# Building a Nanobody Interface on DsrE, Edit by Edit

A phenylalanine sits on a helix of this target with acidic side chains crowded around it, a greasy ring in a field of negative charge. Any binder that lands here has to satisfy both.

The target is the sulfur reduction protein DsrE from Archaea; the chain shown may be one domain of it.

Target sequence: MKGKEEYIAVVAKDVESQFEALRVALGAVLEEHKSDLYILNHELDFDYMKKICDDCPEEFEDNLEFLTDMRGHLYSNVKENEKYNFTTLSMDEIMKKLKEYNVVIPY

That phenylalanine is F66. Its helix also carries E59, D62, N63, E65, D69 and M70, with R71 just beyond. A second helix offers R23, L26, V29, L30 and E31, followed by E32 in a loop. The site is thus mostly acidic, with greasy patches at F66, M70 and L26/L30, and positive charge at R23 and R71.

The binder is a nanobody, a single antibody domain that makes most of its contacts through three loops, CDR1 to CDR3.

Starting binder sequence: EVQLVESGGGLVQAGGSLGLSCSASGLESKPLARGWYRQAPGKQREFVARILSSGRTDYADTVKGRFTISRDNAKNTVYLQMNSLKPEDTAVYYCSSFASSFRRYWGQGTLVTVSS

Predicted complex (target, then binder):
Amino acid sequence: MKGKEEYIAVVAKDVESQFEALRVALGAVLEEHKSDLYILNHELDFDYMKKICDDCPEEFEDNLEFLTDMRGHLYSNVKENEKYNFTTLSMDEIMKKLKEYNVVIPY
Amino acid sequence: EVQLVESGGGLVQAGGSLGLSCSASGLESKPLARGWYRQAPGKQREFVARILSSGRTDYADTVKGRFTISRDNAKNTVYLQMNSLKPEDTAVYYCSSFASSFRRYWGQGTLVTVSS
């Protein structure tokens, strides 16, 4: 595989961070970087998003789709997130993959 | 209220050309992205082409070299020029815009039928 492309990983570690993490990943791909989203240790919580705004759950799903349209990847260590097209990886695999990015943005 | 309206669909012979347009109302003049998707009978909607606010364009591999996306931000309009059409291009074509609010909007679709 060709080695170093400029890659950004954005990592959400809890429900409170999931929305902002996705927004940051989207910003990166719109600035013509490659950006992947990692959702760690929690299932995506759309009820929490609904508390932020009525349209936030739908916005989040649209944003996930757009990120993958822009060739971003979705990773999680929580199998339940596969219904939103996340790829499930073990924490060990995630930690190895995170070393391959130019920038890792934790939330 | 944001509305996207496609036009230009119709019946065309294989090898022919067709131009689609999509005008937006209630949408900012320079959204983050504008694009075209299509859905053939019995299939999932698939990406066709997009143009970012920066002007960068992207195409699905199946349409590269045959389709061209362009825009006129002053008219709040995105275009899709389709050349060398094939029967497999038959689908309902949807216009899409991704606003600076991170909201995605869709048109109602316009049918393109390519006969052999």

Binder residues are numbered sequentially along this chain, not by an antibody scheme. In the starting model, binder A33 and F98 pack on target F66, L52 on M70, and F102 on R23 and L26. Binder R56 lies against E32, while R103 and R104 form salt bridges with target acids. Every structure and every binding outcome below is computed; none has been measured in a laboratory.

Each candidate is compared with the incumbent, the best design so far. An edit is carried forward only when its candidate replaces the incumbent.

## R50N + D58E

The interface with the target after R50N + D58E is predicted to be far more stable, and the candidate becomes the new incumbent. Both positions are in CDR2. R50 had hydrogen-bonded to the backbone of D69 and packed on M70, but its positive charge lay close to that of target R71. N50 keeps only the M70 packing. D58 had no steady contact; E58 packs on M70 and R71 and forms a salt bridge with R71. Binder D61 gains a salt bridge to R71 as well. A likely reason is charge: one repulsion near R71 is gone and attraction has taken its place. The two edits came together, so their shares cannot be separated.

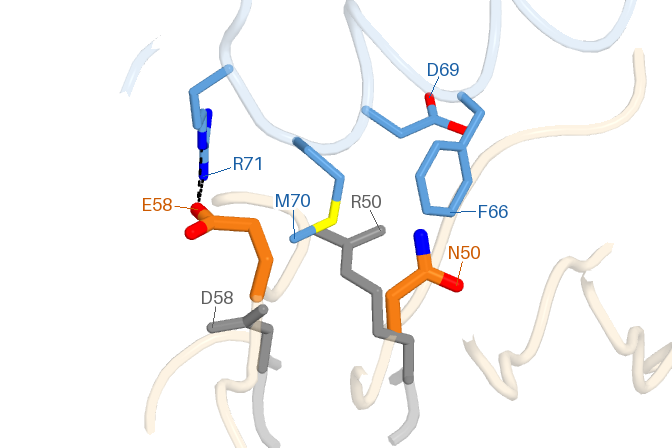
Close-up of R50N + D58E, with the old side chains in gray, the new ones in orange and target residues F66, D69, M70 and R71 in blue. The close-ups each come from a single predicted structure, whose polar contacts are dashed; the description keeps to bonds found in a majority of the models.

## R104Y

Let's talk about R104Y. It is predicted to leave binding to the target about the same, so the incumbent stays. In the incumbent, R104 in CDR3 uses its side chain to hydrogen-bond to the backbone of D62, and it packs on F66. Y104 also bonds to D62, but through its own backbone, and its side chain packs on D62, E65 and F66. The tyrosine plausibly makes up in ring contact what it gives up in charge.

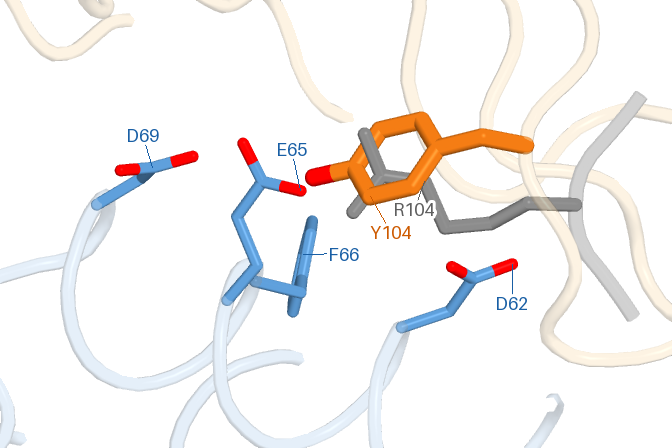
Close-up of R104Y beside target residues D62, E65, F66 and D69.

## E58R

Entry E58R, predicted effect: strongly unfavorable for binding. The incumbent is kept. This edit reverses the charge at a single CDR2 position. E58 had a salt bridge with target R71; R58 still packs on M70 and R71, but now sets positive charge beside positive charge. Nearby, N50 loses its packing on M70 and L52 loses L30. Repulsion from R71 is the probable cause, and because E58R was made alone, the loss belongs to this position.

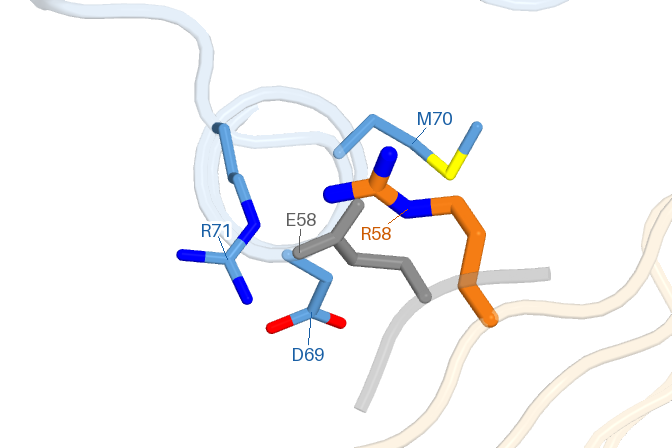
Close-up of E58R beside target residues D69, M70 and R71.

## F102S

The interface with the target after F102S is predicted to be far less stable, and the incumbent stays. F102, in CDR3, packs its ring on R23 and L26 of the target. S102 touches neither and rests against E59 instead. Serine is small and polar, so it probably cannot replace the greasy surface that the ring had buried.

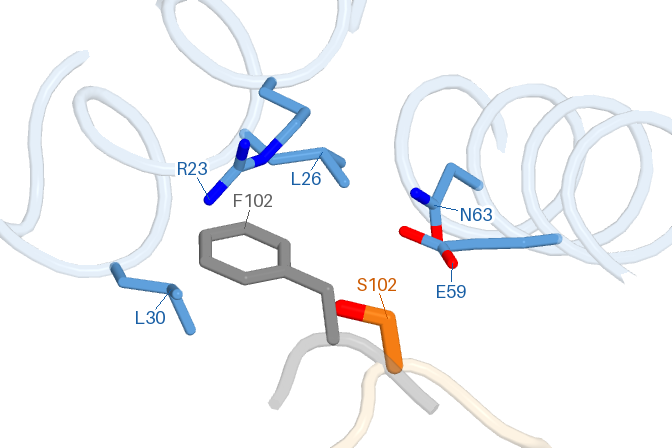
Close-up of F102S beside target residues R23, L26, L30, E59 and N63.

## A33E + R56K

Let's talk about A33E + R56K. Together they are predicted to hurt binding badly, and the incumbent stays. In the incumbent, A33 in CDR1 packs on F66, and R56 in CDR2 packs on E32. For this candidate the model does not settle on a placement that can be trusted, so the new contacts cannot be read. They therefore offer no explanation, and the loss cannot be assigned to either edit.

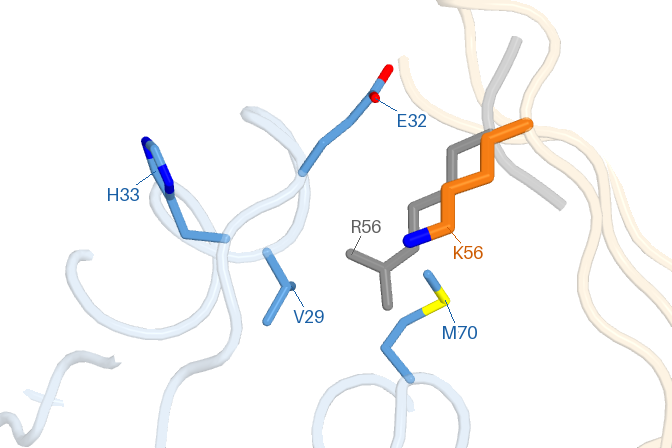
Close-up of R56K beside target residues V29, E32, H33 and M70.

## A33Q

Entry A33Q, predicted effect: strongly unfavorable for binding. The incumbent stays. Here position 33 changes alone. Q33 still packs on F66, just as A33 did, but binder E58 no longer packs on R71. Glutamine is longer and more polar than alanine, and may fit poorly against the greasy ring. A contact can survive on paper while the interface around it gets worse.

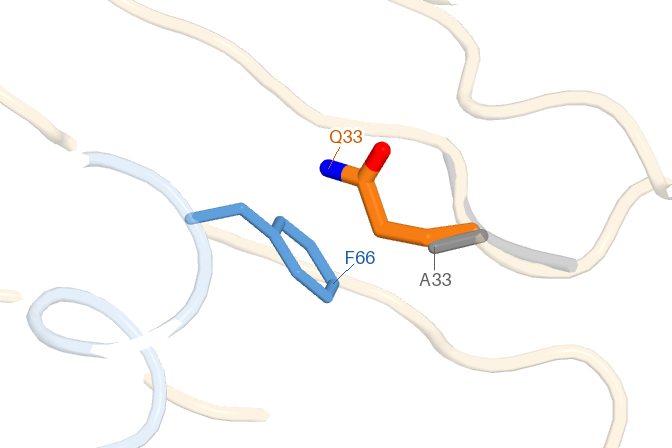
Close-up of A33Q beside target residue F66.

## A33L + N50F

The interface with the target after A33L + N50F is predicted to be far less stable, and the incumbent stays. L33 keeps its packing on F66, F50 keeps its packing on M70, and binder F98 even gains L30. The losses lie nearby: L52 lets go of L30, and E58 loses both its packing and its salt bridge with R71. Two larger side chains may be crowding the loops out of place, though the pair does not show which one matters more.

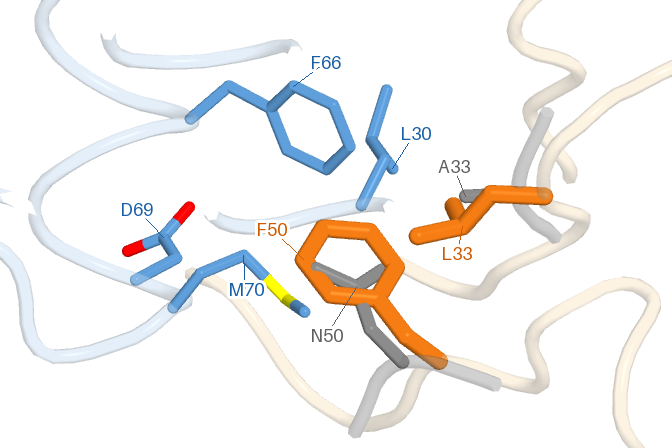
Close-up of A33L + N50F beside target residues L30, F66, D69 and M70.

## N50P + L52M

Let's talk about N50P + L52M. The pair is predicted to hurt binding badly, and the incumbent stays. Both edits are in CDR2. P50 still packs on M70, as N50 did. L52 had packed on L30 and M70; M52 keeps only M70. Binder E58 also loses its packing on R71. Proline restricts the backbone and may disturb this loop, but with two edits made at once that remains a guess.

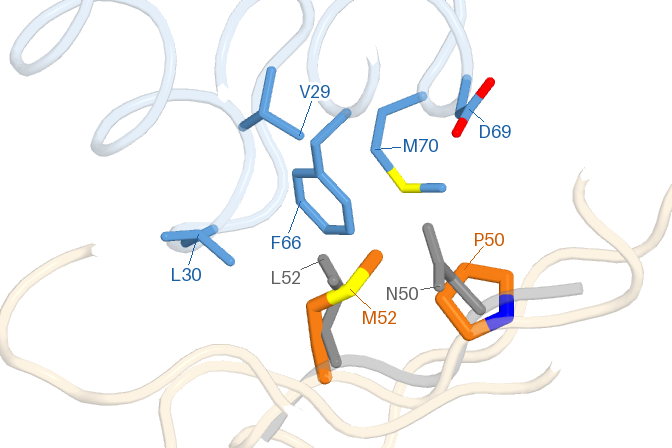
Close-up of N50P + L52M beside target residues V29, L30, F66, D69 and M70.

## N50P + R56H

Entry N50P + R56H, predicted effect: unfavorable for binding. The incumbent stays. P50 again packs on M70, and H56 packs on E32 just as R56 did. The only listed loss is the packing of binder E58 on R71. Histidine is less reliably positive than arginine, which could weaken its pull on an acid such as E32. The contacts alone say little, and the two edits cannot be told apart.

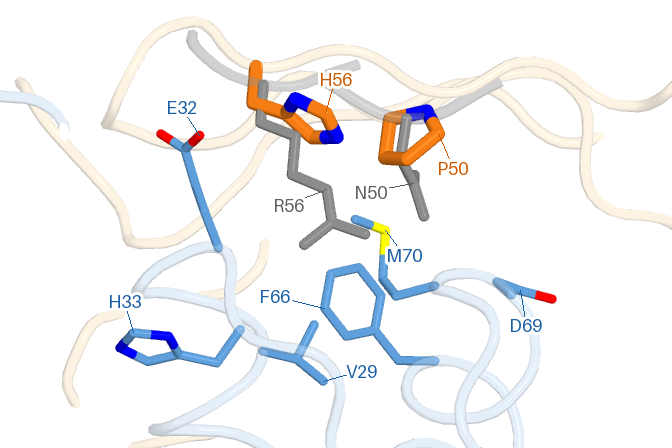
Close-up of N50P + R56H beside target residues V29, E32, H33, F66, D69 and M70.

## S54D + S101R

The interface with the target after S54D + S101R is predicted to be less stable, and the incumbent stays. S54, in CDR2, had hydrogen-bonded to E32; D54 places a second negative charge near that glutamate. In CDR3, R101 makes only slight contact with R23, much as S101 did. Elsewhere, binder R56 gains a hydrogen bond to the backbone of V29, while R104 loses its bond to the backbone of D62. Repulsion between D54 and E32 is a reasonable suspect, but S101R may contribute too.

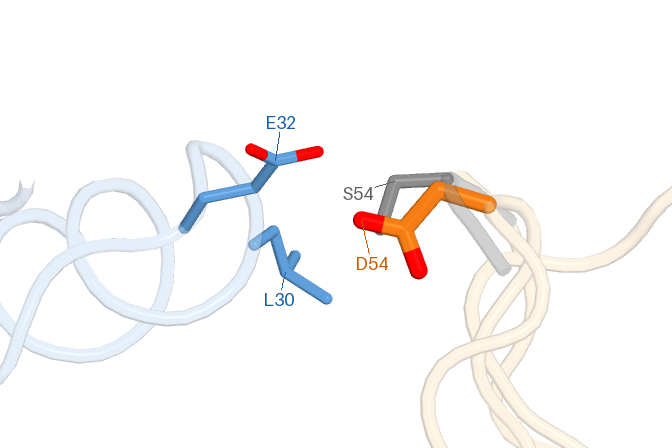
Close-up of S54D beside target residues L30 and E32.

## S54R

Let's talk about S54R. It is predicted to help binding to the target, and the candidate becomes the new incumbent. S54 offered a hydrogen bond to E32. R54 instead forms a salt bridge with E31 and packs on E32, and the backbone of neighboring R56 gains a hydrogen bond to E32. A positive side chain facing two acids is the likely source of the gain, and this edit was made alone.

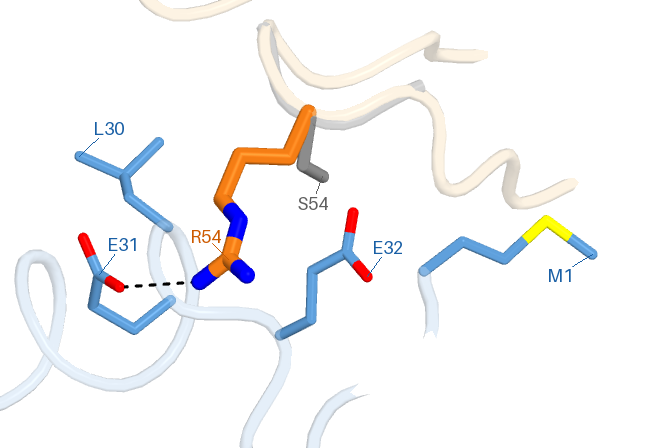
Close-up of S54R beside target residues M1, L30, E31 and E32.

## Y59N + F98L

Entry Y59N + F98L, predicted effect: favorable for binding. The candidate becomes the new incumbent. At position 59, in CDR2, the contact is a hydrogen bond from the binder's backbone to R71, and it survives the change of side chain. In CDR3, F98 had packed on L26 and F66; L98 keeps only F66. The contacts do not explain the gain, since none is added and one is lost, and the pair does not reveal which edit brings it.

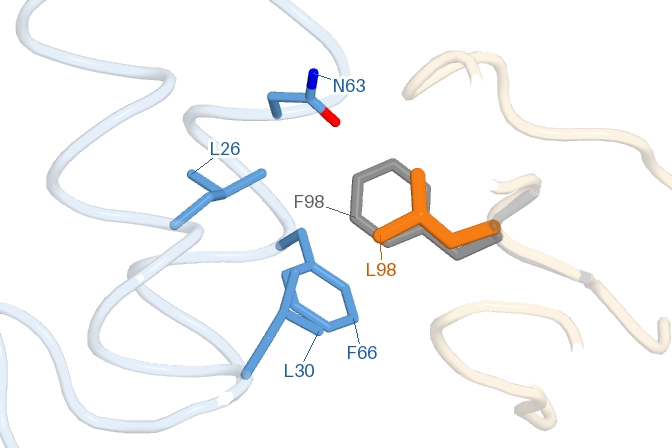
Close-up of F98L beside target residues L26, L30, N63 and F66.

## L32V + R103K

The interface with the target after L32V + R103K is predicted to be about as stable as before, so the incumbent stays. V32, in CDR1, packs on L30 as L32 did. In CDR3, R103 had made only slight contact with D55, whereas K103 forms a salt bridge with it. The backbone of S101 also gains a hydrogen bond to R23. Both edits preserve the character of the side chain, greasy for greasy and positive for positive, which may be why so little changes.

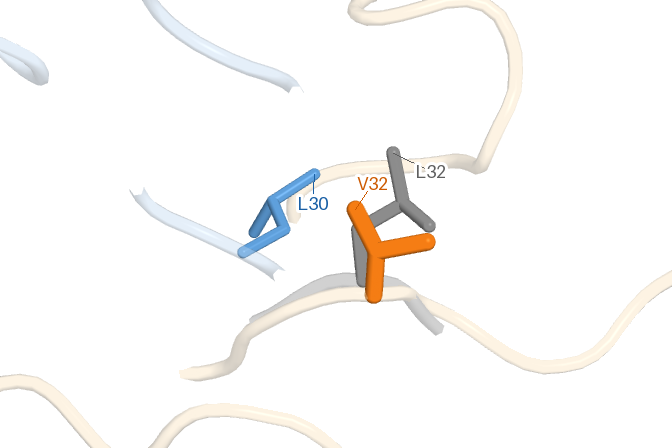
Close-up of L32V beside target residue L30.

## S101L

Let's talk about S101L. It is predicted to hurt binding to the target, and the incumbent stays. S101, in CDR3, had only slight contact with R23 and E59. L101 packs on L26 and L30, F102 adds F19 and L22, and R45 gains a salt bridge with D62. Against these gains, the side chain of R56 loses its hydrogen bond to the backbone of E32. The tally of contacts does not account for the worse result; possibly the bulkier leucine wins its packing at the expense of the overall fit.

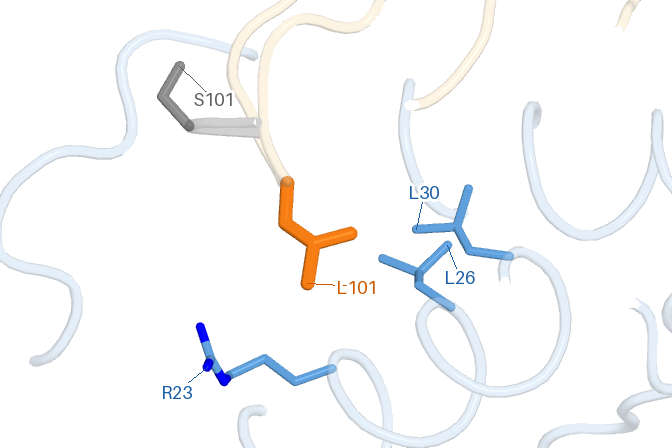
Close-up of S101L beside target residues R23, L26 and L30, with the old binder laid onto the new pose.

## L98Y + F102M

Entry L98Y + F102M, predicted effect: unfavorable for binding. The incumbent stays. Y98 keeps the packing on F66 and adds a hydrogen bond to N63. M102 still packs on R23 and L26, but loses both E59 and the backbone hydrogen bond to N63 that F102 had made. R56 again loses its side-chain bond to the backbone of E32. Methionine lacks the aromatic ring, which may matter here, but this pair cannot show how the loss divides.

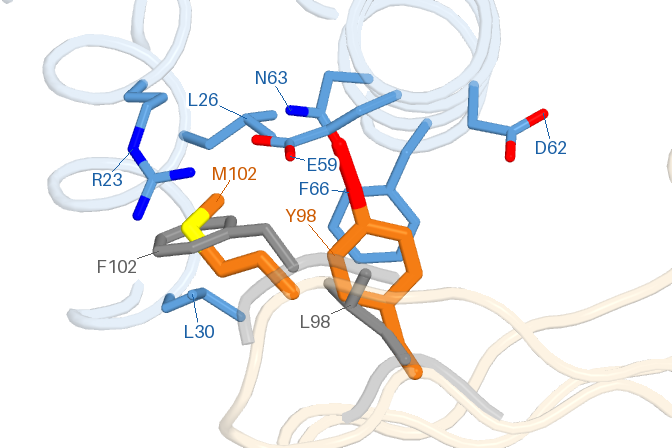
Close-up of L98Y + F102M beside target residues R23, L26, L30, E59, D62, N63 and F66.

## L98Y

The interface with the target after L98Y is predicted to be less stable, and the incumbent stays. This is one half of the previous pair, tested alone. Y98 packs on F66 as L98 did and again gains a hydrogen bond to N63. On contacts alone it should look like an improvement. Perhaps the larger, more polar side chain fits this spot less well than leucine, at a cost that the new bond does not repay.

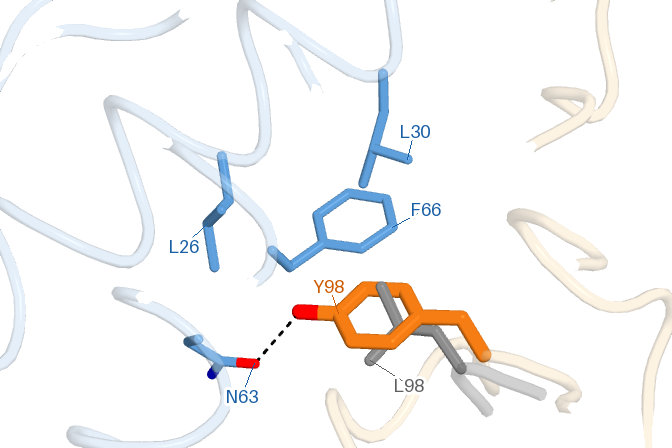
Close-up of L98Y beside target residues L26, L30, N63 and F66.

## N50Y + F102E

Let's talk about N50Y + F102E. The pair is predicted to hurt binding badly, and the incumbent stays. Y50 keeps M70 and adds packing on F66. E102 forms a salt bridge with R23, still packs on L26 and keeps the backbone hydrogen bond to N63, but it loses the packing on E59. R103 gains a salt bridge with D55. Despite the new salt bridges, the aromatic ring at 102 has given way to a negative charge on a largely acidic face, a plausible cause that the accompanying N50Y leaves unproven.

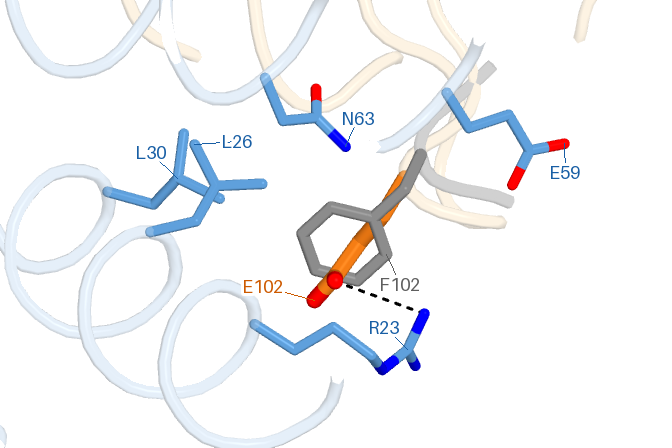
Close-up of F102E beside target residues R23, L26, L30, E59 and N63.

## F102Y

Entry F102Y, predicted effect: neutral for binding. The incumbent stays. Y102 packs on R23 and L26, gains L30, loses E59 and keeps the backbone hydrogen bond to N63. R103 picks up a salt bridge with D55, and binder K64 no longer crowds R71 with like charge. Tyrosine retains the aromatic ring, which probably explains why the swap is tolerated.

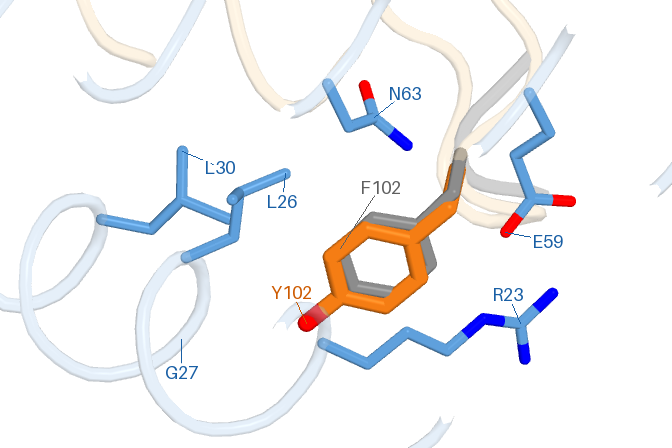
Close-up of F102Y beside target residues R23, L26, G27, L30, E59 and N63.

## The best design

The overall best is the incumbent set by Y59N + F98L. It carries R50N, S54R, D58E, Y59N and F98L relative to the start, and is predicted to bind far better than the starting design.

Final binder sequence: EVQLVESGGGLVQAGGSLGLSCSASGLESKPLARGWYRQAPGKQREFVANILSRGRTENADTVKGRFTISRDNAKNTVYLQMNSLKPEDTAVYYCSSLASSFRRYWGQGTLVTVSS

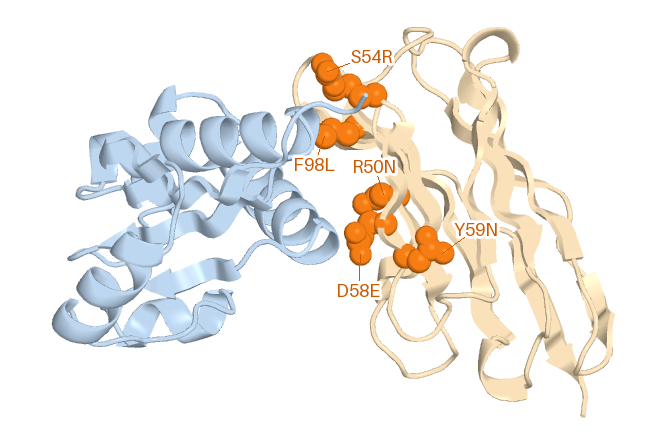
The whole final complex, with the target in pale blue, the binder in pale orange and the side chains that differ from the start as orange spheres.

## What this target wants from a binder

The predictions favor a binder that matches charge at the edges of the site and fits its greasy center closely.

In CDR2, position 58 calls for an acid to pair with R71; arginine there, tested alone, is heavily penalized. Position 54 favors arginine, facing E31 and E32, while aspartate did poorly in a pair. Arginine also looks best at 56, near E32, although lysine and histidine were tried only alongside other edits. Asparagine at 50 packs on M70 and avoids putting positive charge near R71. Proline, phenylalanine and tyrosine there appeared only in losing pairs, so the case against each is suggestive. Leucine at 52 spans V29, L30 and M70; methionine lost ground, again in a pair.

Around F66, position 33 favors small alanine. Glutamine failed there by itself, and glutamate and leucine failed in company. Leucine at 98 is preferred to tyrosine, but its advantage over phenylalanine is less certain because that edit came with Y59N.

Position 102 wants an aromatic ring against R23 and L26. Phenylalanine and tyrosine are predicted to be equivalent, and serine costs a great deal. Next to it, small serine at 101 is favored over leucine. Position 104 accepts arginine or tyrosine, and the conservative pair L32V + R103K is tolerated.

What to avoid is negative charge facing the target's acids, positive charge facing R71, and bulk where a small residue already fits. Counting contacts is not enough either: several candidates gained hydrogen bonds, salt bridges or packing and were still predicted to bind less well.